The target is the ferredoxin subunit of a non-heme iron oxygenase from the Microgenomates group. Its binding site is a patch of beta strands and neighboring loops, and the binder is a nanobody of 124 residues.

Target sequence: MGEFVKVGKISEVTNGKMKVFNIGGKQIAIANIDGEYLAFDDACTHAQCSLAGGMLDGHTLTCYCHGAQFDIKTGKVLAPPAPSPISIYKVKVEGEDIFIEI

Starting nanobody: QVQLQESGGGLVQAGGSLRLSCAASGRTDSIYAMGWFRQAPGKEREFVATVLFINDRTVYADFVKGRFTLSRDNAKNMVYLQMNSLKPEDTAVYYCGALVTFGGNIRLGNYDYWGQGTQVTVSS

Computed backbone of the complex, before any changes:
């Protein structure tokens, strides 16, 4: 069912940064946390603000619009006002290429 | 577009206290976080503490262990680092940083603007 799709290179997502990729019509954010690549829905579930533009502390992401917080490993809401979790996607890095399972 | 000026550094005995201040000027309405990093000679700049402007949440490095408190002025152009129970290993130049671009790990030293630093020296 799901299969890994190449989305970009590790050089495109430097340590401590996030980038949005459009994959099959979905806006998916990828974060690099000390070489760990995590992929999740880019739209905050409260107001659709781009989560790739938020602030990271470890796996805790704070949305810049209204301060909603998510755990980007699990998708769970950690702080309001987001009403629901975000989707998480499996990530695989092979050589310098980043793949996600859609 | 943002300028940062640190003050409050100095020489203090182990166990003592100092309060560092950082004044932000310029396009301060664009700031999302302000924090403190430190750099000892021969070492890389390391995270100390930061405050997120959207919700005033403070985040501390593990080594702080409750000894330091970061606070923000009501005018939101000043942050303060109250440093208590200082140890010789806290000796470093302390830099104030401001994050105005989106998409960043607040613990990394990739903030957009920096002050010139203020020296803290803790004698044993």
């Amino acid at each position: 069912m799901g299969e890994f799709v190449k989305v970009g290179k590790i050089s495109e997502v430097t340590n401590g940064k996030m980038k949005v990729f459009n994959i099959g019509g979905k806006q998916i954010a990828i974060a690099n946390i000390d070489g760990e690549y995590l992929a999740f829905d880019d739209a905050c579930t409260h107001a659709q603000c781009s989560l790739a533009g938020g602030m990271l502390d470890g796996h805790t992401l704070t949305c810049y619009c209204h301060g909603a917080q998510f755990d980007i490993k699990t998708g769970k809401v950690l702080a309001p006002p987001a009403p629901s979790p975000i989707s998480i996607y499996k990530v695989k890095v092979e050589g310098e290429d980043i793949f996600i399972e859609i | 577009q943002v300028q940062l000026q640190e003050s409050g550094g100095g020489l203090v005995q182990a166990g003592g206290s100092l309060r560092l201040s950082c004044a932000a000027s310029g396009r301060t309405d664009s700031i999302y976080a302000m924090g403190w990093f430190r750099q000892a000679p021969g070492k890389e700049r390391e995270f100390v503490a930061t405050v997120l402007f959207i919700n005033d949440r403070t985040v501390y490095a593990d080594f702080v262990k409750g000894r330091f408190t970061l606070s923000r002025d009501n005018a939101k152009n000043m942050v303060y680092l109250q440093m208590n129970s200082l140890k010789p290993e806290d000796t470093a130049v302390y830099y104030c940083g401001a994050l105005v671009t989106f998409g960043g790990n607040i613990r990394l030293g990739n903030y957009d603007y920096w002050g010139q630093g203020t020296q803290v020296t803790v004698s044993s």

Numbering runs sequentially along each chain and follows no antibody scheme. At the start, the nanobody's CDR3 loop makes backbone hydrogen bonds with target Gly16, Gly53, Gly54 and Leu56, while CDR2 rests against target Met55, Thr62 and Cys65 through Gly67. All structures and binding outcomes here are computed predictions of each variant's interface, not measurements. Each mutant is made from, and compared with, the best design so far, called the working design.

Upon F102N in CDR3, the complex is predicted to form more readily. Binder Phe102 lies against target Gly53 and Tyr64, whereas the smaller, polar asparagine keeps only Gly53. Binder Leu52 also loses target Met55. Lost contacts do not explain a gain, though this spot may accommodate a bulky ring poorly. The change is kept.

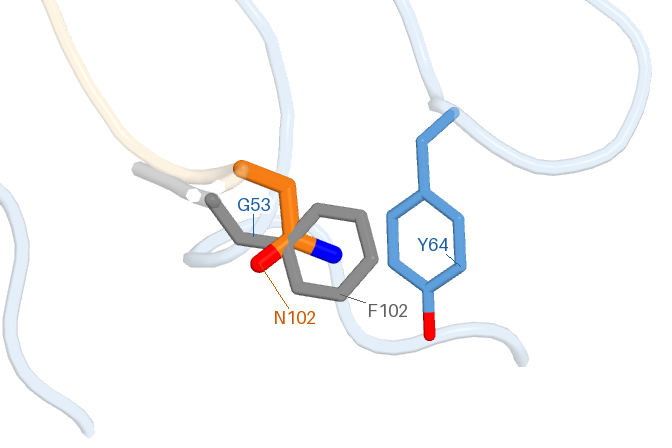
F102N beside target Gly53 and Tyr64, with the old side chain in gray, the new one in orange and target residues in blue. Only one of the repeated predictions is pictured each time, with dashes for its possible hydrogen bonds; some don't hold up in repeat predictions, and the text doesn't count them.

For Y32R in CDR1, the computed binding verdict is strongly favorable. Binder Tyr32 only grazes target Met55 and Tyr64. Arginine settles against both and donates a hydrogen bond to the backbone of target Gly53, probably because it combines a long aliphatic stem with a polar tip. Nearby, binder Gly103 trades its bond to target Gly53 for one to Lys17. Arg32 joins the working design.

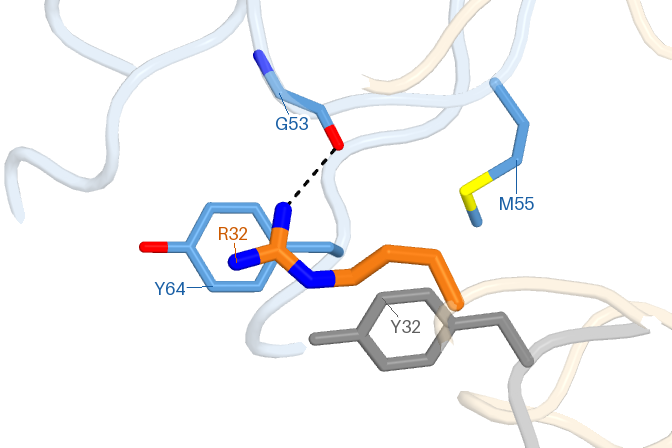
Y32R with target Gly53, Met55 and Tyr64.

The joint effect of L52I in CDR2 and N110S in CDR3 on predicted binding is positive. Binder Ile52 stays on target Met55 but leaves Thr62. Binder Ser110 preserves the hydrogen bond to the backbone of target Asn15 while giving up contact with Lys17. Binder Leu99 now reaches target Met55, which may improve hydrophobic packing, and binder Leu108 shifts from target Asn15 to Asp34. Neither change can be credited alone, and both are carried forward.

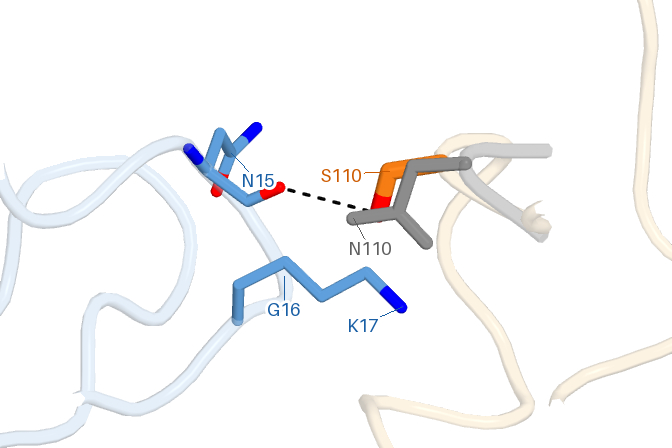
N110S with target Asn15, Gly16 and Lys17.

As a variant of the working design, I52P is expected to be a weaker binder. Isoleucine touches target Met55, but proline finds no steady partner. Binder Ile54 also loses target Cys65 and Gly67, and binder Arg32 loses its bond to target Gly53. Proline restricts the backbone, so it may distort CDR2 beyond its own position. Ile52 stays.

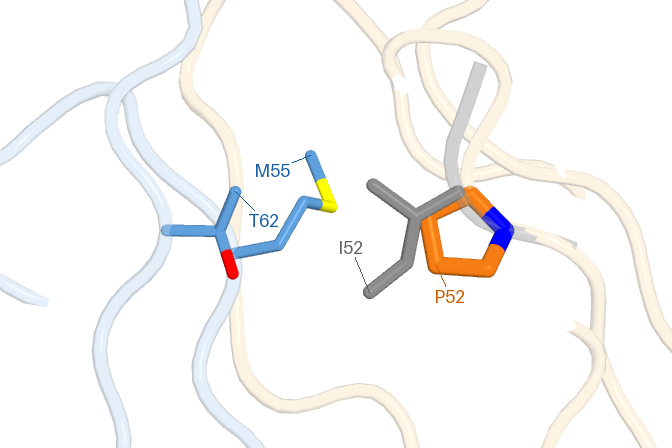
I52P with target Met55 and Thr62.

Upon L108T in CDR3, the modelled complex forms far less readily. Binder Leu108 rests against target Asp34, while the shorter threonine merely brushes Asp34 and Gly16. A polar group might seem a natural neighbor for aspartate, but reach and nonpolar bulk appear to matter more here. Leucine is retained.

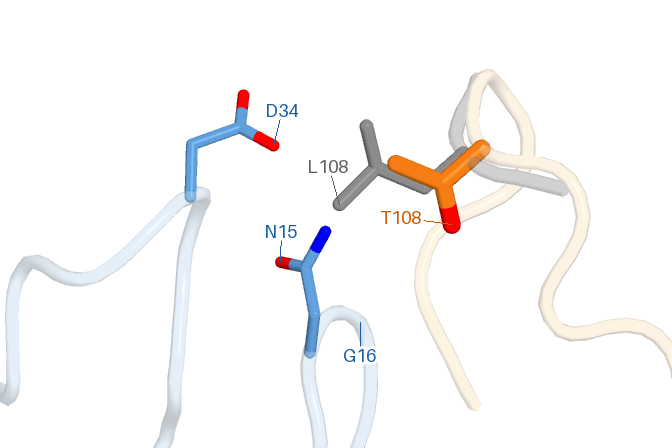
L108T with target Asn15, Gly16 and Asp34.

For I106Y in CDR3, the predicted verdict is strongly unfavorable. Binder Ile106 sits against target Met55 and Asp57 and pairs its backbone with Leu56. The tyrosine mutant cannot be placed reliably on the target, so there are no new contacts to read. Its ring may simply be too large for the space. The change is dropped.

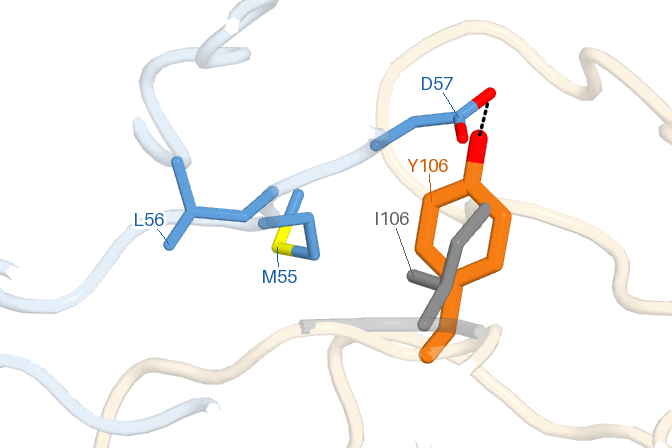
I106Y with target Met55, Leu56 and Asp57.

The effect of the reversion R32Y on computed binding is sharply negative. Tyrosine does contact target Met55 and Tyr64 this time, but it lacks arginine's hydrogen bond to Gly53. Binder Ile54, Leu99 and Leu108 also lose target Tyr64, Met55 and Asp34, respectively. Packing alone seems insufficient at this position, and Arg32 remains.

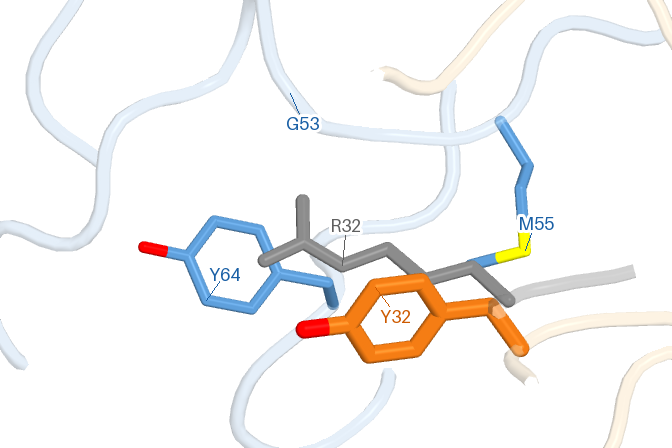
R32Y with target Gly53, Met55 and Tyr64.

Compared with the working design, the CDR3 mutant G103I is predicted to be a much weaker binder. Isoleucine keeps glycine's backbone bond to target Lys17 and adds contact with Gly53, while binder Asn55 gains a bond to target Gly67. However, binder Gly104 loses its backbone bond to target Gly54, and binder Asn105 and Ile54 lose some packing. Making room for a side chain probably disturbs the close pairing of the two backbones. Gly103 stays.

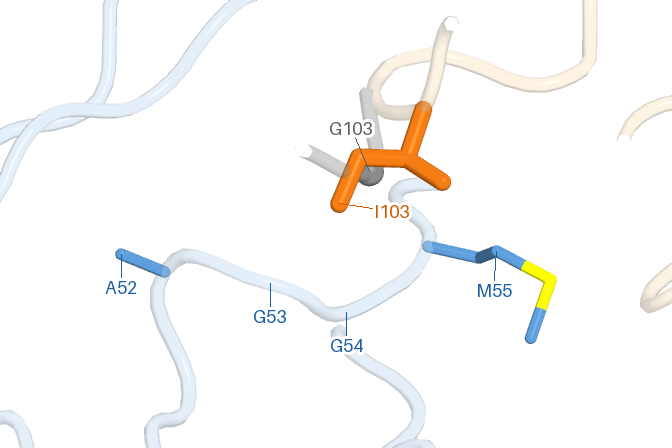
G103I with target Ala52, Gly53, Gly54 and Met55.

Upon N102G and I106G together in CDR3, the complex is expected to form far less readily. Binder position 102 has only glancing contacts before and after. At binder position 106, glycine gives up the packing against target Met55 and Asp57 and the backbone bond to Leu56. The salt bridge from binder Asp112 to target Lys17 also disappears. Losing isoleucine is a plausible cause, but neither change is tested alone, and neither is kept.

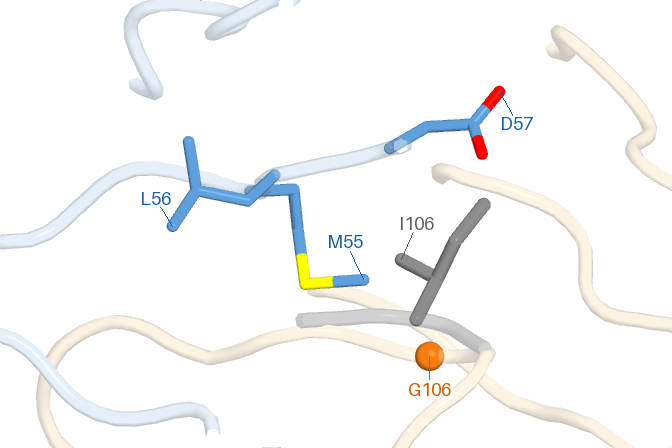
I106G with target Met55, Leu56 and Asp57.

For N105D in CDR3, the modelled binding verdict is neutral. Like asparagine, aspartate makes a backbone bond with target Gly16 and lies against Gly16 and Leu56, although binder Ser110 loses its bond to target Asn15. The two side chains are close in shape, which seems to count for more here than charge. The working design keeps Asn105.

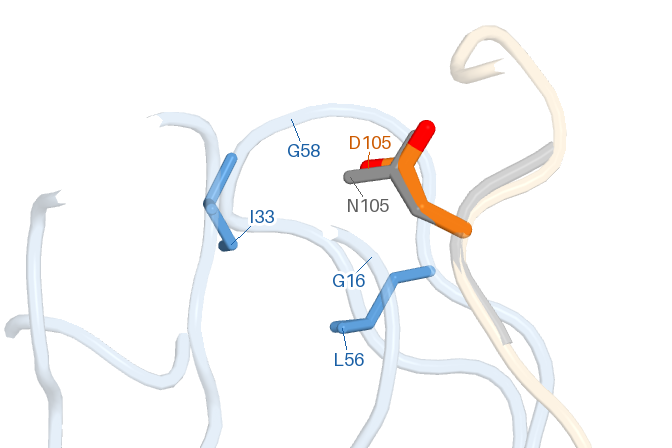
N105D with target Gly16, Ile33, Leu56 and Gly58.

The combined effect of V59Y in CDR2 and G104H in CDR3 on predicted binding is strongly negative. Where valine hardly reaches target Asp57, binder Tyr59 rests on it and hydrogen bonds to target Gln69. Binder His104 keeps the backbone bonds to target Gly54 and Leu56 and adds a bond to Lys17. Meanwhile, binder Gly103, Asn105 and Ile54 lose target Lys17, Leu56 and Tyr64, respectively. Crowding is possible, but the contacts do not clearly explain so large a drop or single out either change. Both are discarded.

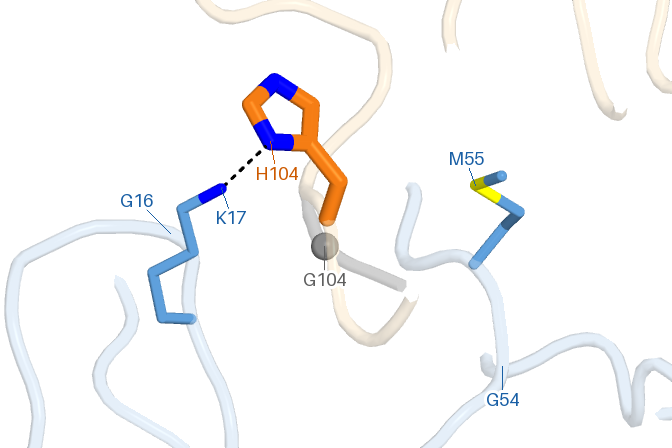
G104H with target Gly16, Lys17, Gly54 and Met55.

As a variant of the working design, I106L is computed to bind more weakly. Leucine keeps target Met55 and the backbone bond to Leu56, but its side chain moves from Asp57 to Leu56, and binder Leu99 comes off target Met55. Because leucine and isoleucine are the same size, the fit probably depends on where the side chain branches. Ile106 is retained.

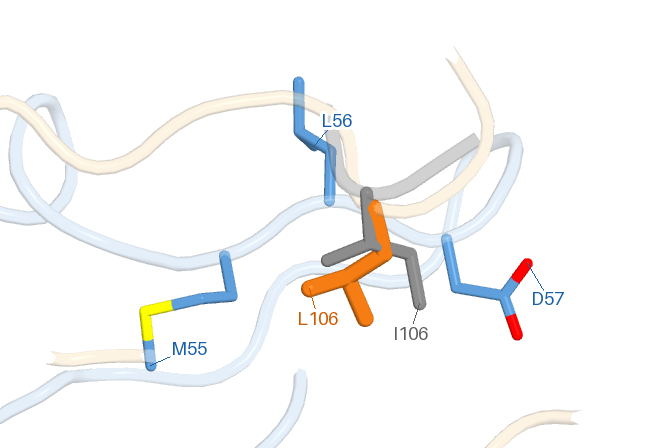
I106L with target Met55, Leu56 and Asp57.

Upon I54L in CDR2 and D112Y in CDR3, the complex is predicted to form much less readily. In the working design, binder Ile54 lies along target Tyr64 through Gly67, and binder Asp112 forms a salt bridge with target Lys17. Tyrosine cannot supply that charge, and leucine may fit differently. With no trustworthy placement of the mutant, the cause remains open. Neither change is adopted.

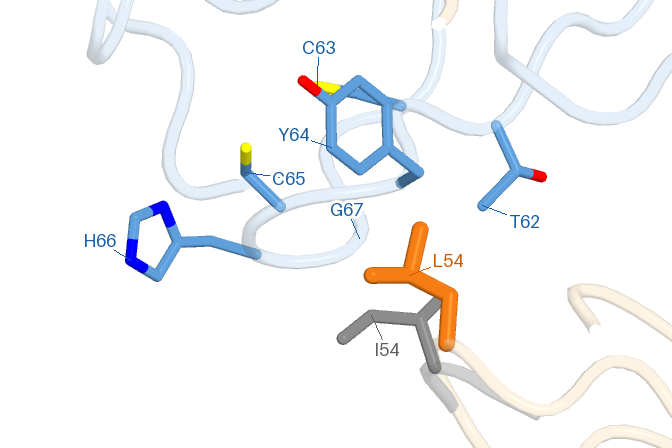
I54L laid onto the working design's pose, with target Thr62 through Gly67.

For R32K, the computed binding verdict is unfavorable. Lysine preserves the positive charge, the bond to target Gly53 and the contacts with Met55 and Tyr64, so its own contacts do not explain the result. Elsewhere, binder Ile54 loses target Tyr64, and binder Ser110 moves its bond from target Asn15 to Gly16. Arginine's broad, flat tip may support the surrounding fit better. Arg32 stays.

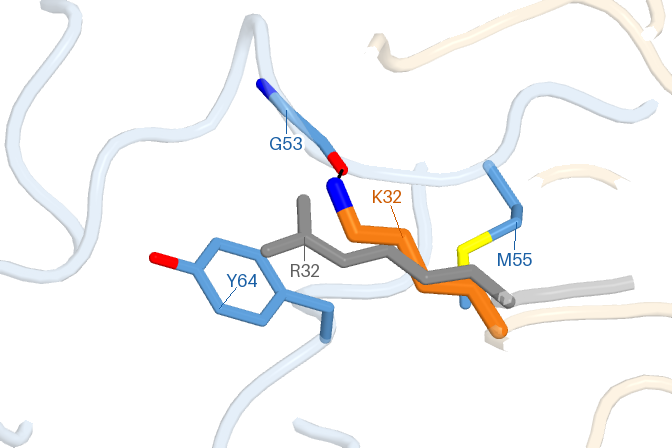
R32K with target Gly53, Met55 and Tyr64.

The effect of R107H in CDR3 on modelled binding is negative. Binder Arg107 forms a salt bridge with target Asp57. Histidine still touches that aspartate and hydrogen bonds to it, but it is mostly uncharged at neutral pH, so the lost charge pairing is the likely cost. The change is set aside.

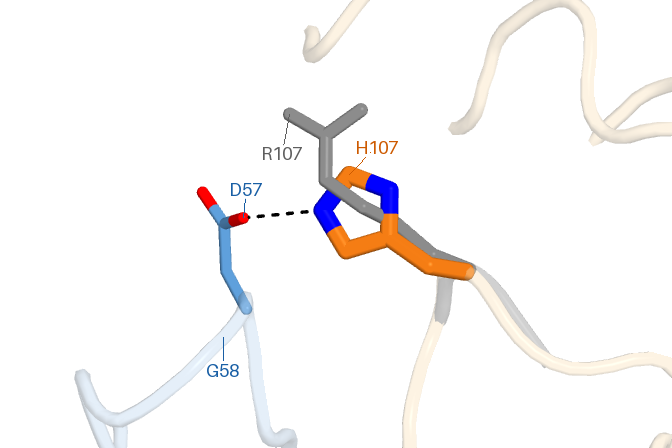
R107H with target Asp57 and Gly58.

Against the working design, the mutant carrying R32K and L108G is expected to be a far weaker binder. Binder Lys32 holds target Gly53 and Met55 but loses Tyr64, and binder Gly108 has nothing to replace leucine's contact with target Asp34. Binder Ile54, Leu99 and Gly103 also lose contacts. The drop exceeds that of R32K alone, suggesting that removing leucine adds a cost, in line with L108T. Neither change is kept.

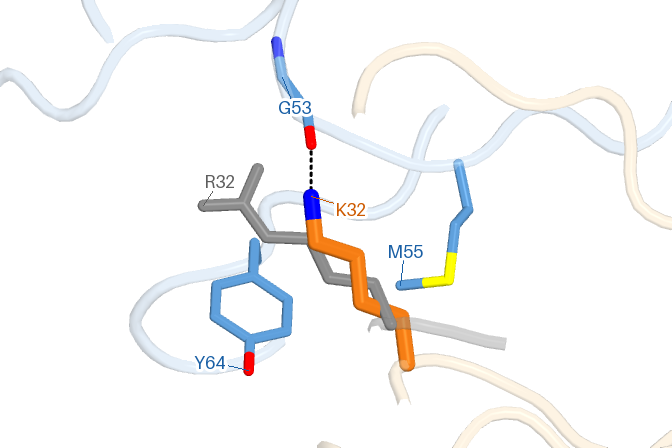
R32K in the double mutant, with target Gly53, Met55 and Tyr64.

The best design overall carries Y32R, L52I, F102N and N110S. It is predicted to bind far better than the starting nanobody, and its interface is modelled with confidence.

Final nanobody: QVQLQESGGGLVQAGGSLRLSCAASGRTDSIRAMGWFRQAPGKEREFVATVIFINDRTVYADFVKGRFTLSRDNAKNMVYLQMNSLKPEDTAVYYCGALVTNGGNIRLGSYDYWGQGTQVTVSS

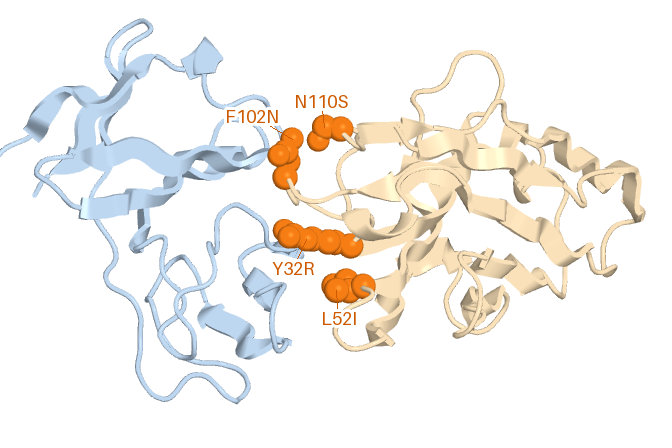
The whole final complex, with the target in pale blue, the binder in pale orange and the side chains that differ from the start as orange spheres.

For this target, the predictions favor a binder whose CDR3 backbone pairs closely with target Gly16, Gly54 and Leu56, while binder Arg32, Ile52, Leu99 and Ile106 gather around target Met55. Binder position 32 does best with arginine, which both packs and reaches the backbone of target Gly53. Binder position 106 prefers isoleucine's branched shape, 108 leucine's nonpolar reach, and 107 a positive charge facing target Asp57. Binder Ile54 along target Tyr64 through Gly67 and binder Asp112 opposite target Lys17 look worth preserving, though they are only changed together. Elsewhere on the binder, asparagine is preferred to phenylalanine at 102, either asparagine or aspartate serves at 105, and serine suffices at 110.

The predictions argue against proline at binder position 52, a ring at 106, a shortened side chain at 108, and added bulk at Gly103 and possibly Gly104, where new contacts come at the expense of existing ones.